Target, the dihydrolipoyllysine-residue acetyltransferase component of pyruvate dehydrogenase complex from Bacillota: MPKHGLTMREGTVIKWLKKEGEEVKAGEEVVEIFTGKVNIMITAANEGILKKILVNEGCVAEVGTPIGIIEDIN

Starting antibody Fv: VH: QVQLVQSGGEVKKPGASVKVSCKASGYTDTRLLISWVRQAPGQGLEWMGWILPLNGKTNYEQKFQGRVTMTTDTSTGTAYMELRSLTSDDTAVYYCARFSPVSRGKYSLNVMAVWGQGTTVTVSS VL: DIQLTQSPDSLAVSLGERATINCKSSQSLLFEETNDNILAWYQQKPGQPPKLLIYWASTRASGVPDRFSGSGSGTDFTLTISSLQAEDVAVYYCQQLYSEPYTFGGGTKVDIK

Structure prediction before any mutation:
């Protein structure tokens, strides 16, 4: 049985909790996705700025697809 | 407190279609799944499928694939379930239920916490 | 598809006594990523929609009296009413939300002896 969550074939972006240009802190929630079974909250690994949203709310993305770009602060 | 209010009961002939509505009485959140569940007289509960109002994505139970269409009207906060080619086996109470995500770390697991009052559909000749 | 088998089909329990309802799944309901068993219990009284009692096998929903408890893991689950009250007369259903289709058990009718 395939893993659920991030290992699913595709997911829907449910909500961006940050806007383009907004600062994010390490561990801060950035985007919620629905995988067909569970919702997964994606958090920022490091402090940075959400520079670009690549996949908008309501849109489907394949597993492994980049959905946004966070530019680290040094 | 959110309530799901469904359309009134219907009597249909075999071969007809029925369309049941389900409206949230308060805040409408398009990110929450709406499921439909039916219950034949004296029988148990049968899951029919869900719709995600945000993008209209559906997942139907195989038994209903091809006969059911679930839709939403986000401007009114109303979900619809249409069942076509009715037979007497489709006589049941039809419920809508809204999923509620409950957090567990980075995951949220859906529960069916909010139910409509049910809509009785009777199919008879 | 995941099948849920409830037992017994019906039971009668004296007021104040313990009622025990079992639900057996054809497959494990353990979501290993969170270590939660994705099983819910519902109470349904005549003419009413189902009411959620327990989710994730053992977590009591808001407003549900603490005489209701759920236990079990993997494939075997139990709903316990520790001291049956008159208002607990109902049909009880388990449901798995582990994988679609989200199937229900056949129900267990609980009556006062």
């Amino acid at each position: 049985m395939p893993k659920h969550g991030l290992t699913m074939r595709e997911g829907t972006v449910i909500k961006w909790l940050k806007k383009e240009g907004e600062e994010v802190k390490a561990g801060e929630e950035v985007v919620e996705i629905f995988t067909g079974k569970v919702n997964i909250m994606i958090t920022a690994a490091n402090e940075g700025i959400l520079k670009k949203i690549l996949v908008n709310e309501g849109c489907v993305a394949e597993v492994g697809t980049p959905i946004g770009i966070i530019e680290d602060i040094n | 407190q959110v309530q799901l209010v469904q359309s009134g009961g219907e009597v249909k002939k075999p071969g007809a279609s029925v369309k049941v509505s389900c409206k949230a009485s308060g805040y409408t959140d398009t990110r929450l799944l709406i499921s439909w569940v039916r219950q034949a007289p004296g029988q148990g509960l049968e899951w029919m499928g869900w719709i995600l109002p945000l993008n209209g994505k559906t997942n139907y139970e195989q038994k209903f694939q091809g006969r059911v269409t679930m839709t939403t009207d986000t401007s009114t906060g109303t979900a619809y379930m249409e069942l076509r080619s009715l037979t007497s086996d489709d006589t049941a109470v039809y419920y809508c239920a809204r999923f509620s995500p409950v957090s567990r770390g980075k995951y949220s697991l859906n529960v069916m916490a909010v139910w409509g009052q049910g809509t009785t559909v009777t199919v008879s000749s | 598809d995941i099948q849920l088998t409830q037992s017994p089909d019906s039971l009668a329990v004296s007021l104040g006594e313990r009622a025990t309802i079992n639900c057996k799944s054809s497959q494990s309901l353990l979501f290993e990523e969170t270590n939660d068993n994705i099983l819910a219990w519902y109470q349904q009284k005549p003419g009413q929609p189902p009411k959620l009692l327990i989710y994730w096998a053992s977590t009591r929903a808001s407003g549900v009296p603490d005489r209701f408890s759920g236990s079990g893991s993997g494939t075997d689950f139990t709903l316990t009413i520790s001291s049956l009250q008159a208002e607990d007369v109902a049909v009880y259903y388990c449901q798995q939300l582990y994988s679609e289709p989200y199937t229900f058990g056949g129900g267990t009718k609980v009556d006062i002896k």

Numbering is sequential along each chain, and residues without a VH or VL label belong to the target. At the start, VH CDR-H1 and CDR-H2 covered I14, K15, F34 and G58, with a salt bridge to E10. CDR-H3 ran along V38 to M41, pairing backbones with that strand, while VL met the loop residues K37 and V38.

All binding verdicts come from assessing predicted structures, so neither structures nor outcomes were measured. Each mutant was compared with the reference, the best design up to that point.

## Mutant 1: CDR-H2 and CDR-H3

VH W50L, L54Y, S108H and L109I replaced residues that respectively covered F34, lay against I14 and G58, paired backbones with N39, and met V38. The set was predicted to diminish binding sharply. No reliable bound arrangement emerged, and no single mutation could be blamed.

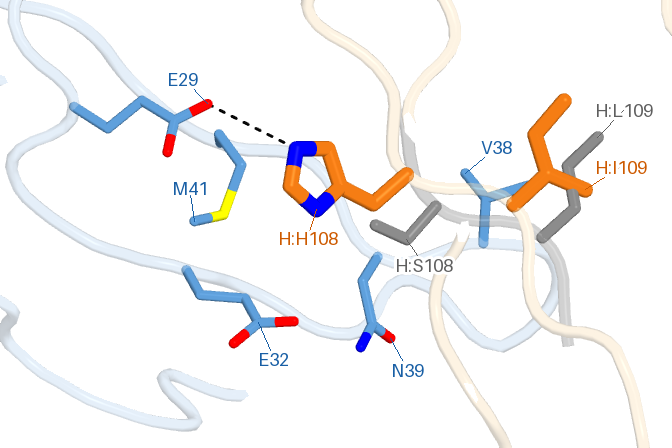
VH S108H and L109I near E29, E32, V38, N39 and M41, with old side chains gray, new ones orange and target residues blue. Only one of the repeated predictions is pictured each time, with dashes for its possible hydrogen bonds; a bond that most other predictions lack is treated as absent in the text.

## Mutant 2: VH 101

VH P101T replaced a CDR-H3 proline that grazed N39. It was predicted to be neutral and was not kept. Threonine made the same faint contact, suggesting that proline's rigidity mattered little here.

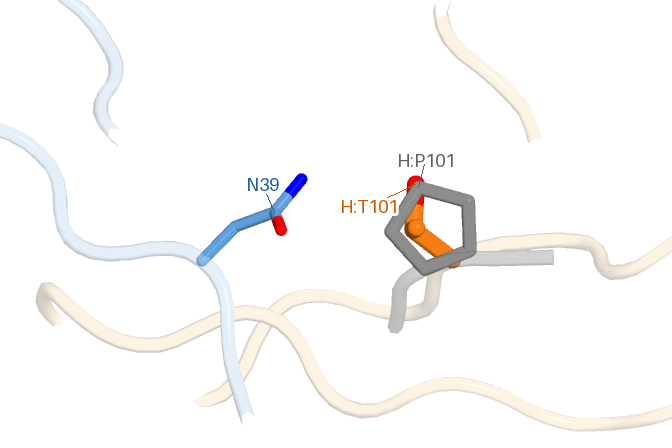
VH P101T beside N39.

## Mutant 3: VH 107

VH Y107R exchanged the CDR-H3 ring lying on V38 and I40 for a flexible, charged chain. The modelled interface deteriorated severely, leaving the binder's placement uncertain. Arginine was probably a poor cover for these two hydrophobic side chains.

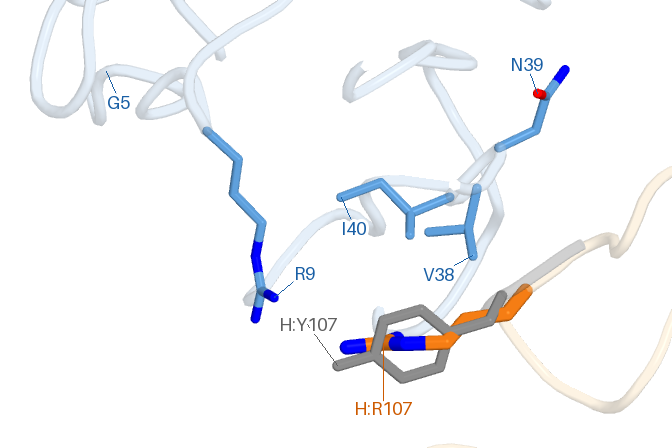
VH Y107R with G5, R9, V38, N39 and I40.

## Mutant 4: CDR-H3 and CDR-L3

VH K106L and L109I were combined with VL Y98L and E100S. VH K106 had paired backbones with M41, and VH L109 rested on V38, while VL Y98 lay against K37 and VL E100 brushed G36. The combination was predicted to improve binding and became the reference.

VH L106 kept the backbone bond and added packing against E29, M41 and T43, while the other three positions loosened or lost contact. Leucine's nonpolar fit against the strand was a plausible cause, though it was not isolated.

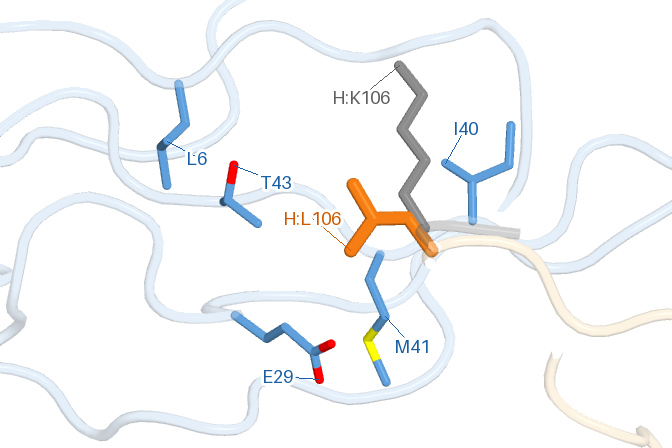
VH K106L among L6, E29, I40, M41 and T43.

## Mutant 5: VL 31

VL F31M replaced the CDR-L1 ring resting on V38. It was predicted to impair binding. Methionine still lay against V38, so the contacts did not explain the loss, although a rigid ring may cover valine better.

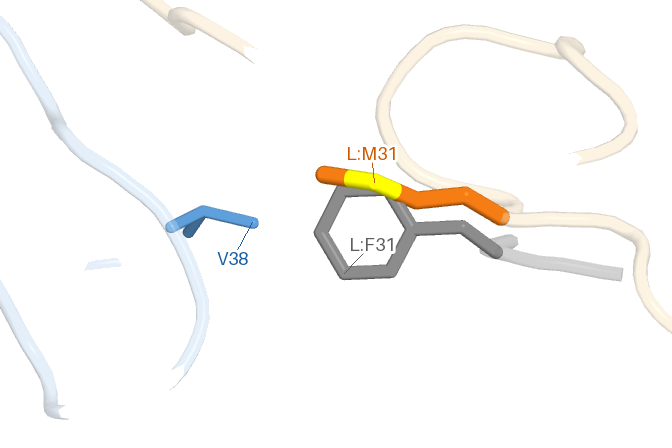
VL F31M against V38.

## Mutant 6: VH 107

VH Y107N put a small amide in place of the tyrosine covering V38 and I40. This was predicted to be deleterious. Asparagine only skimmed V38, N39 and I40. Like arginine, it lacked the broad aromatic face that this patch seemed to favor.

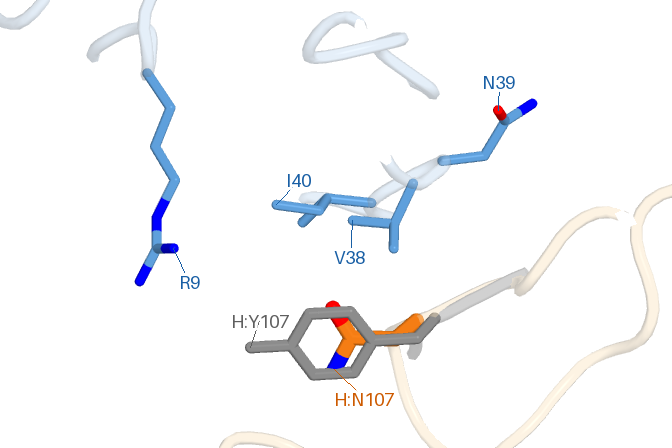
VH Y107N near R9, V38, N39 and I40.

## Mutant 7: contacts on both chains

VH L33Q and L106A accompanied VL F31H and L98F. The old residues respectively touched F34, the E29/M41/T43 patch, V38 and, faintly, K37. Together they were predicted to be highly damaging, and the complex could not be modelled with confidence. Three hydrophobic contacts had become smaller or more polar at once, a likely cumulative cost.

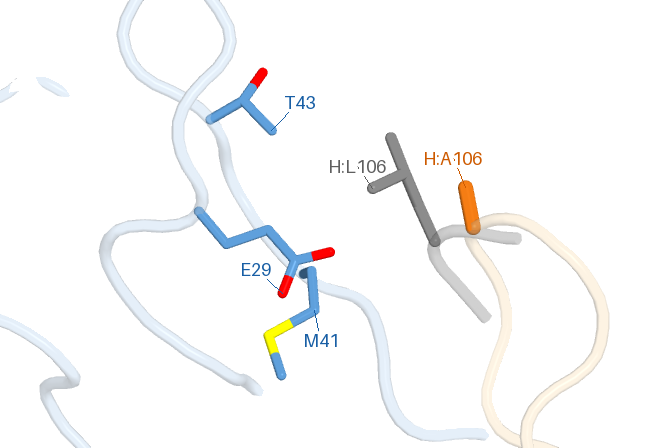
VH L106A, overlaid on the earlier design's pose, with E29, M41 and T43.

## Mutant 8: VH 52

VH L52N altered a CDR-H2 leucine in light contact with T12, I14 and F34. Predicted binding diminished greatly, and no dependable pose remained. An amide of similar size probably suited these largely nonpolar surroundings poorly, even though the original contacts had looked minor.

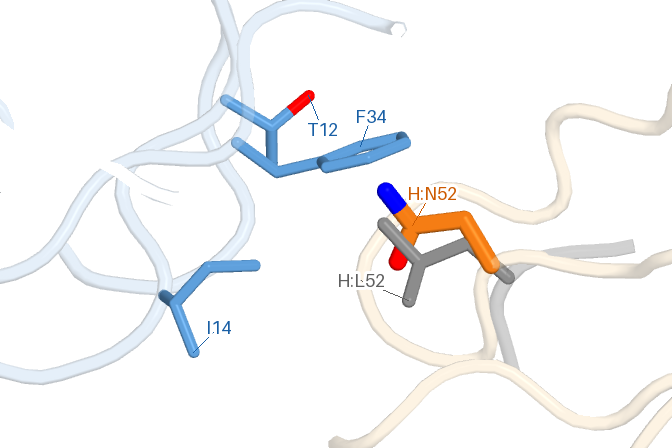
VH L52N with T12, I14 and F34.

## Mutant 9: VH 52 and VL 102

VH L52W enlarged the same leucine, and VL Y102F removed the hydroxyl from a tyrosine skimming G36 and K37. The modelled interface deteriorated markedly. Tryptophan did pack against T12, I14 and F34, and VH S108 gained packing on N39, but VL F102 had no persistent contact. More contact had not helped, and either the added bulk or the missing hydroxyl could have been responsible.

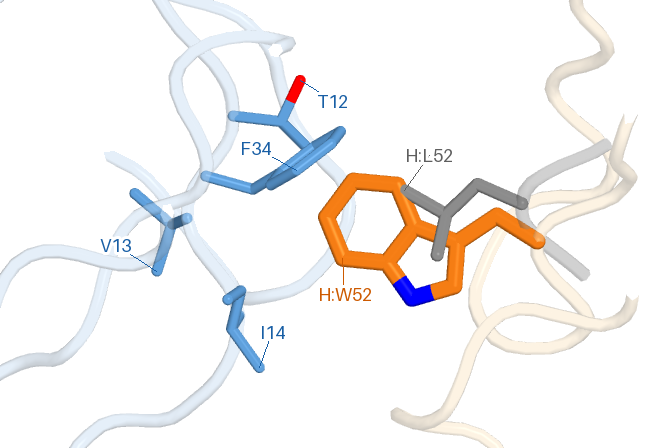
VH L52W among T12, V13, I14 and F34.

## Mutant 10: CDR-H1, CDR-H3 and CDR-L3

VH R31Y, L33V and L106T came with VL S99T. VH R31 had lain on I14 and the like-charged K15, VH L33 on F34, and VH L106 on E29, M41 and T43; VL S99 had no lasting contact. The mutant was predicted to impair binding substantially.

VH Y31 and V33 kept their partners, and VL Y102 gained a hydrogen bond to the G36 backbone. VH T106, however, retained only its backbone bond. That lost packing may have outweighed any relief of charge repulsion.

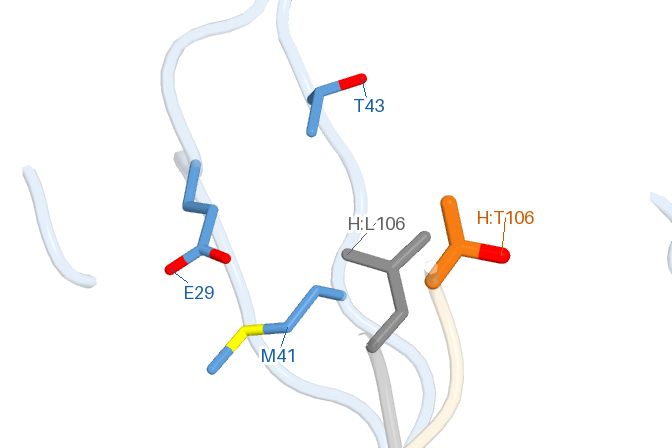
VH L106T with E29, M41 and T43.

## Mutant 11: VH 31 and 108, VL 98 and 102

VH R31G and S108F changed residues that met I14/K15 and the N39 backbone, while VL L98R and Y102T changed light contacts with the G36/K37 loop. The set was predicted to be strongly deleterious. With no trustworthy pose, the cause stayed open, though glycine removed packing and the new arginine may have repelled K37.

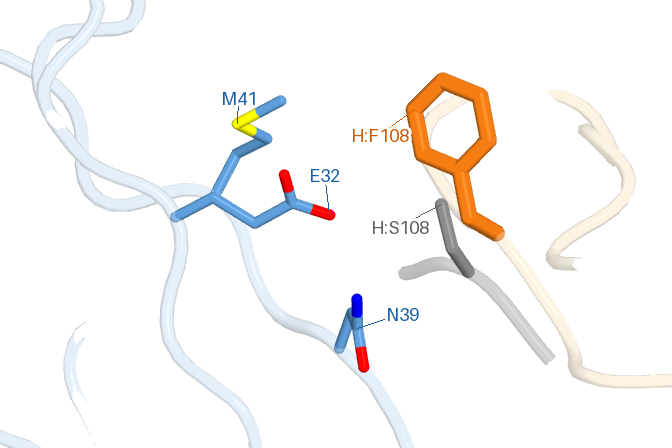
VH S108F, overlaid on the earlier design's pose, near E32, N39 and M41.

## Mutant 12: VH 99

VH F99A removed a CDR-H3 ring that had no consistent contact with the target. It was predicted to boost binding greatly, and this mutant became the reference.

Alanine made no steady contact either. Elsewhere, VH N110 gained a hydrogen bond to N39 and VL Y102 one to the G36 backbone, while VH Y107 lost its packing on V38. The effect was presumably indirect, with the smaller residue letting CDR-H3 settle differently.

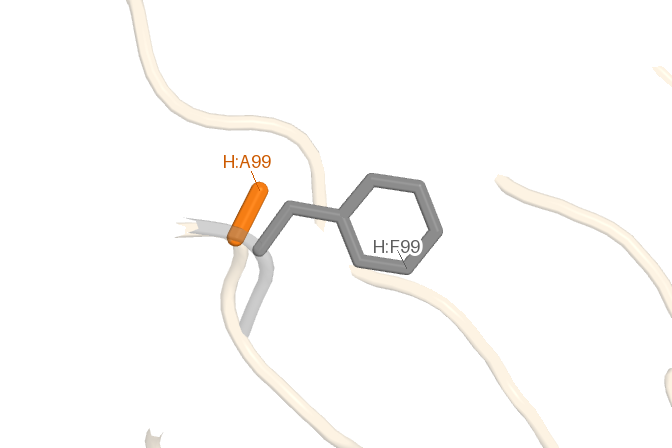
VH F99A, with no target residue close enough to be drawn.

## Mutant 13: VH 106 and 108

VH L106R and S108L changed the residues pairing backbones with M41 and N39; VH L106 also packed against M41 and T43. The pair was predicted to be tolerated, with no clear gain, and was not adopted. Both backbone bonds survived. VH R106 lost the packing and approached the like-charged R9, while VH L108 added packing on N39 and M41, so the effects may have cancelled.

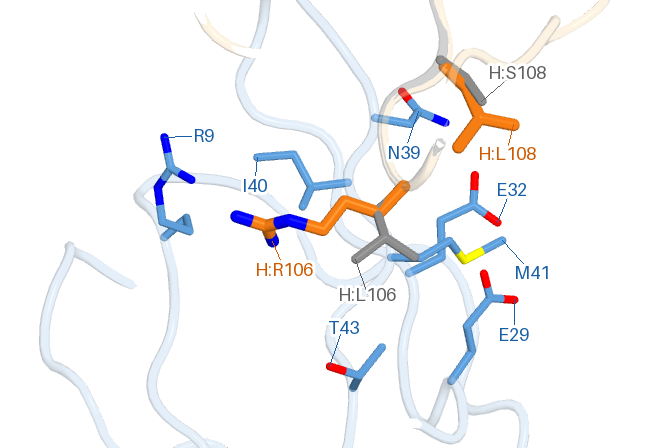
VH L106R and S108L with R9, E29, E32, N39, I40, M41 and T43.

## Mutant 14: VL 38 and 99

VL I38A shortened a CDR-L1 residue grazing V38, and VL S99E added an acid where serine had no regular contact. The modelled interface improved, and both mutations were carried forward. VL A38 lost contact, while VL E99 just reached K37. Charge attraction may have helped, but no salt bridge was seen and the mutations were not separated.

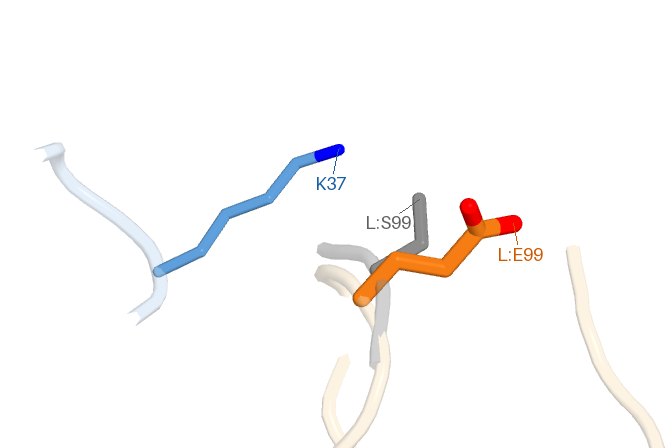
VL S99E near K37.

## Mutant 15: VH 54 and 110

VH L54M replaced the leucine on I14 and G58, and VH N110F removed the amide bonded to N39. These were predicted to diminish binding. Methionine additionally reached E57, and phenylalanine lay against F34, V38 and N39. However, the hydrogen bond disappeared, as did packing of VH R31 on K15, VH L52 on I14 and VH N55 on G58. The new side chains may have shifted the binder.

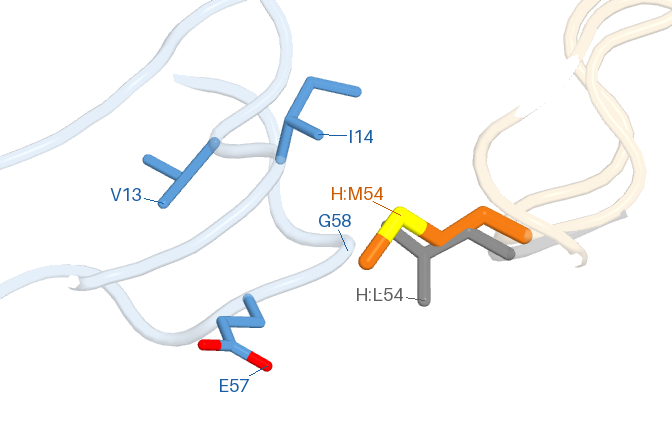
VH L54M with V13, I14, E57 and G58.

## Mutant 16: CDR-H1 and CDR-H3

This mutant carried VH R31L, P101H, L106I and Y107H. The first three original residues touched I14/K15, N39 (lightly) and M41/T43; VH Y107 by now lay on I40 and hydrogen-bonded to R9. A severe impairment of binding was predicted, with no credible pose. Losing tyrosine again fitted the earlier results, but three other mutations clouded that reading.

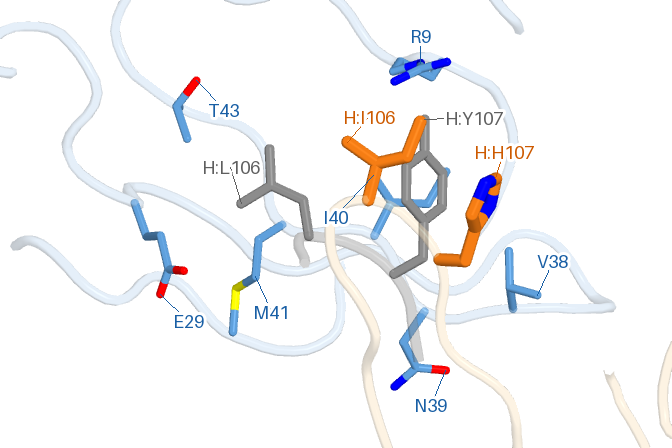
VH L106I and Y107H, overlaid on the earlier design's pose, with R9, E29, V38, N39, I40, M41 and T43.

## Mutant 17: VH 52 and 55

VH L52T replaced a leucine now packed against T12 and I14, and VH N55I an asparagine hydrogen-bonded to T12 and the G58 backbone. The pair was predicted to be very damaging, and the docking became uncertain. Threonine offered less nonpolar surface, and isoleucine's side chain could form neither bond, so both may have contributed.

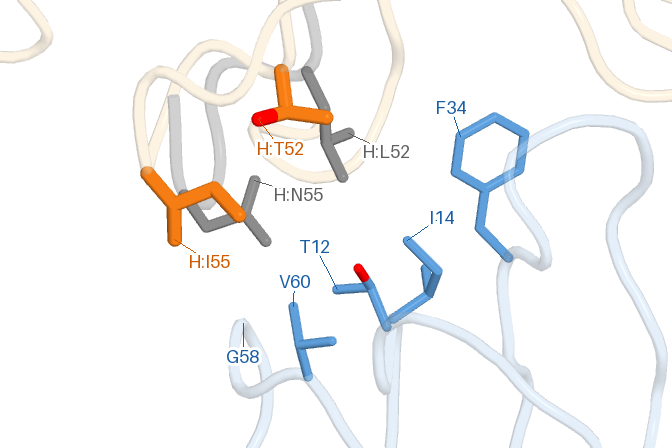
VH N55I and L52T, overlaid on the earlier design's pose, with T12, I14, F34, G58 and V60.

## Mutant 18: VH 55 and CDR-H3

VH N55Q lengthened the amide bonded to T12 and G58. Alongside it, VH P101N, L106N and S108H changed residues that respectively brushed N39, engaged M41 and T43, and paired backbones with N39. The modelled interface deteriorated drastically and no pose was secure. Altered hydrogen-bond geometry and lost leucine packing were both plausible causes.

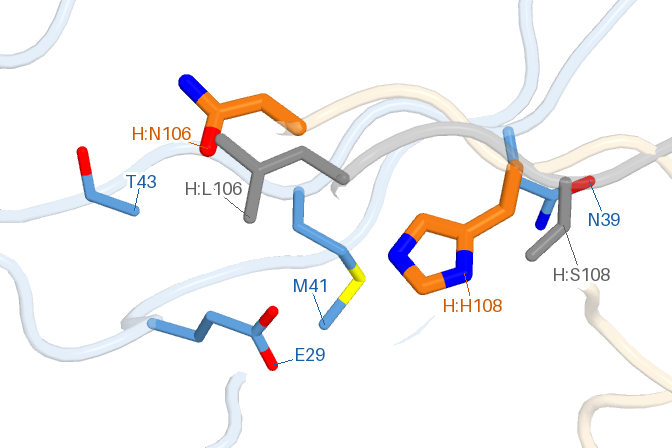
VH L106N and S108H near E29, N39, M41 and T43.

## What the predictions favor

The best design overall was mutant 14: VH: QVQLVQSGGEVKKPGASVKVSCKASGYTDTRLLISWVRQAPGQGLEWMGWILPLNGKTNYEQKFQGRVTMTTDTSTGTAYMELRSLTSDDTAVYYCARASPVSRGLYSINVMAVWGQGTTVTVSS VL: DIQLTQSPDSLAVSLGERATINCKSSQSLLFEETNDNALAWYQQKPGQPPKLLIYWASTRASGVPDRFSGSGSGTDFTLTISSLQAEDVAVYYCQQLLESPYTFGGGTKVDIK

It carried VH F99A, K106L and L109I with VL I38A, Y98L, S99E and E100S. Its interface was modelled confidently and was predicted to bind far better than the starting Fv's.

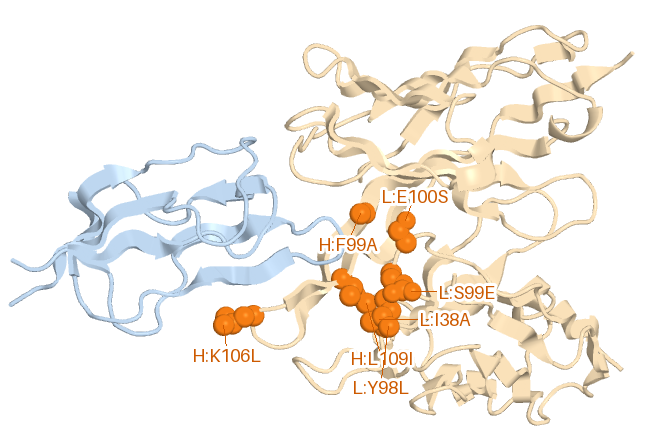
The final complex, with the target pale blue, the binder pale orange and side chains that differ from the start as orange spheres.

The predictions favored backbone pairing from VH 106 and 108 to M41 and N39, supported by leucine at VH 106, tyrosine at VH 107 for I40 and R9, and asparagine at VH 110 for N39. The clearest isolated gain came from a small residue at VH 99, which itself had no steady contact.

Around T12, I14, F34 and G58, the favored design retained VH L33, W50, L52 and L54 for nonpolar cover and VH N55 for hydrogen bonds. VH R31 lay on I14 and K15 despite the like charge. VL F31 suited V38, and an acid near K37 possibly helped.

Single mutations argued against arginine or asparagine at VH 107, asparagine at VH 52 and methionine at VL 31. With less certainty, grouped mutations argued against added bulk at VH 52 or 110, small or polar residues at VH 106, and replacing VH N55.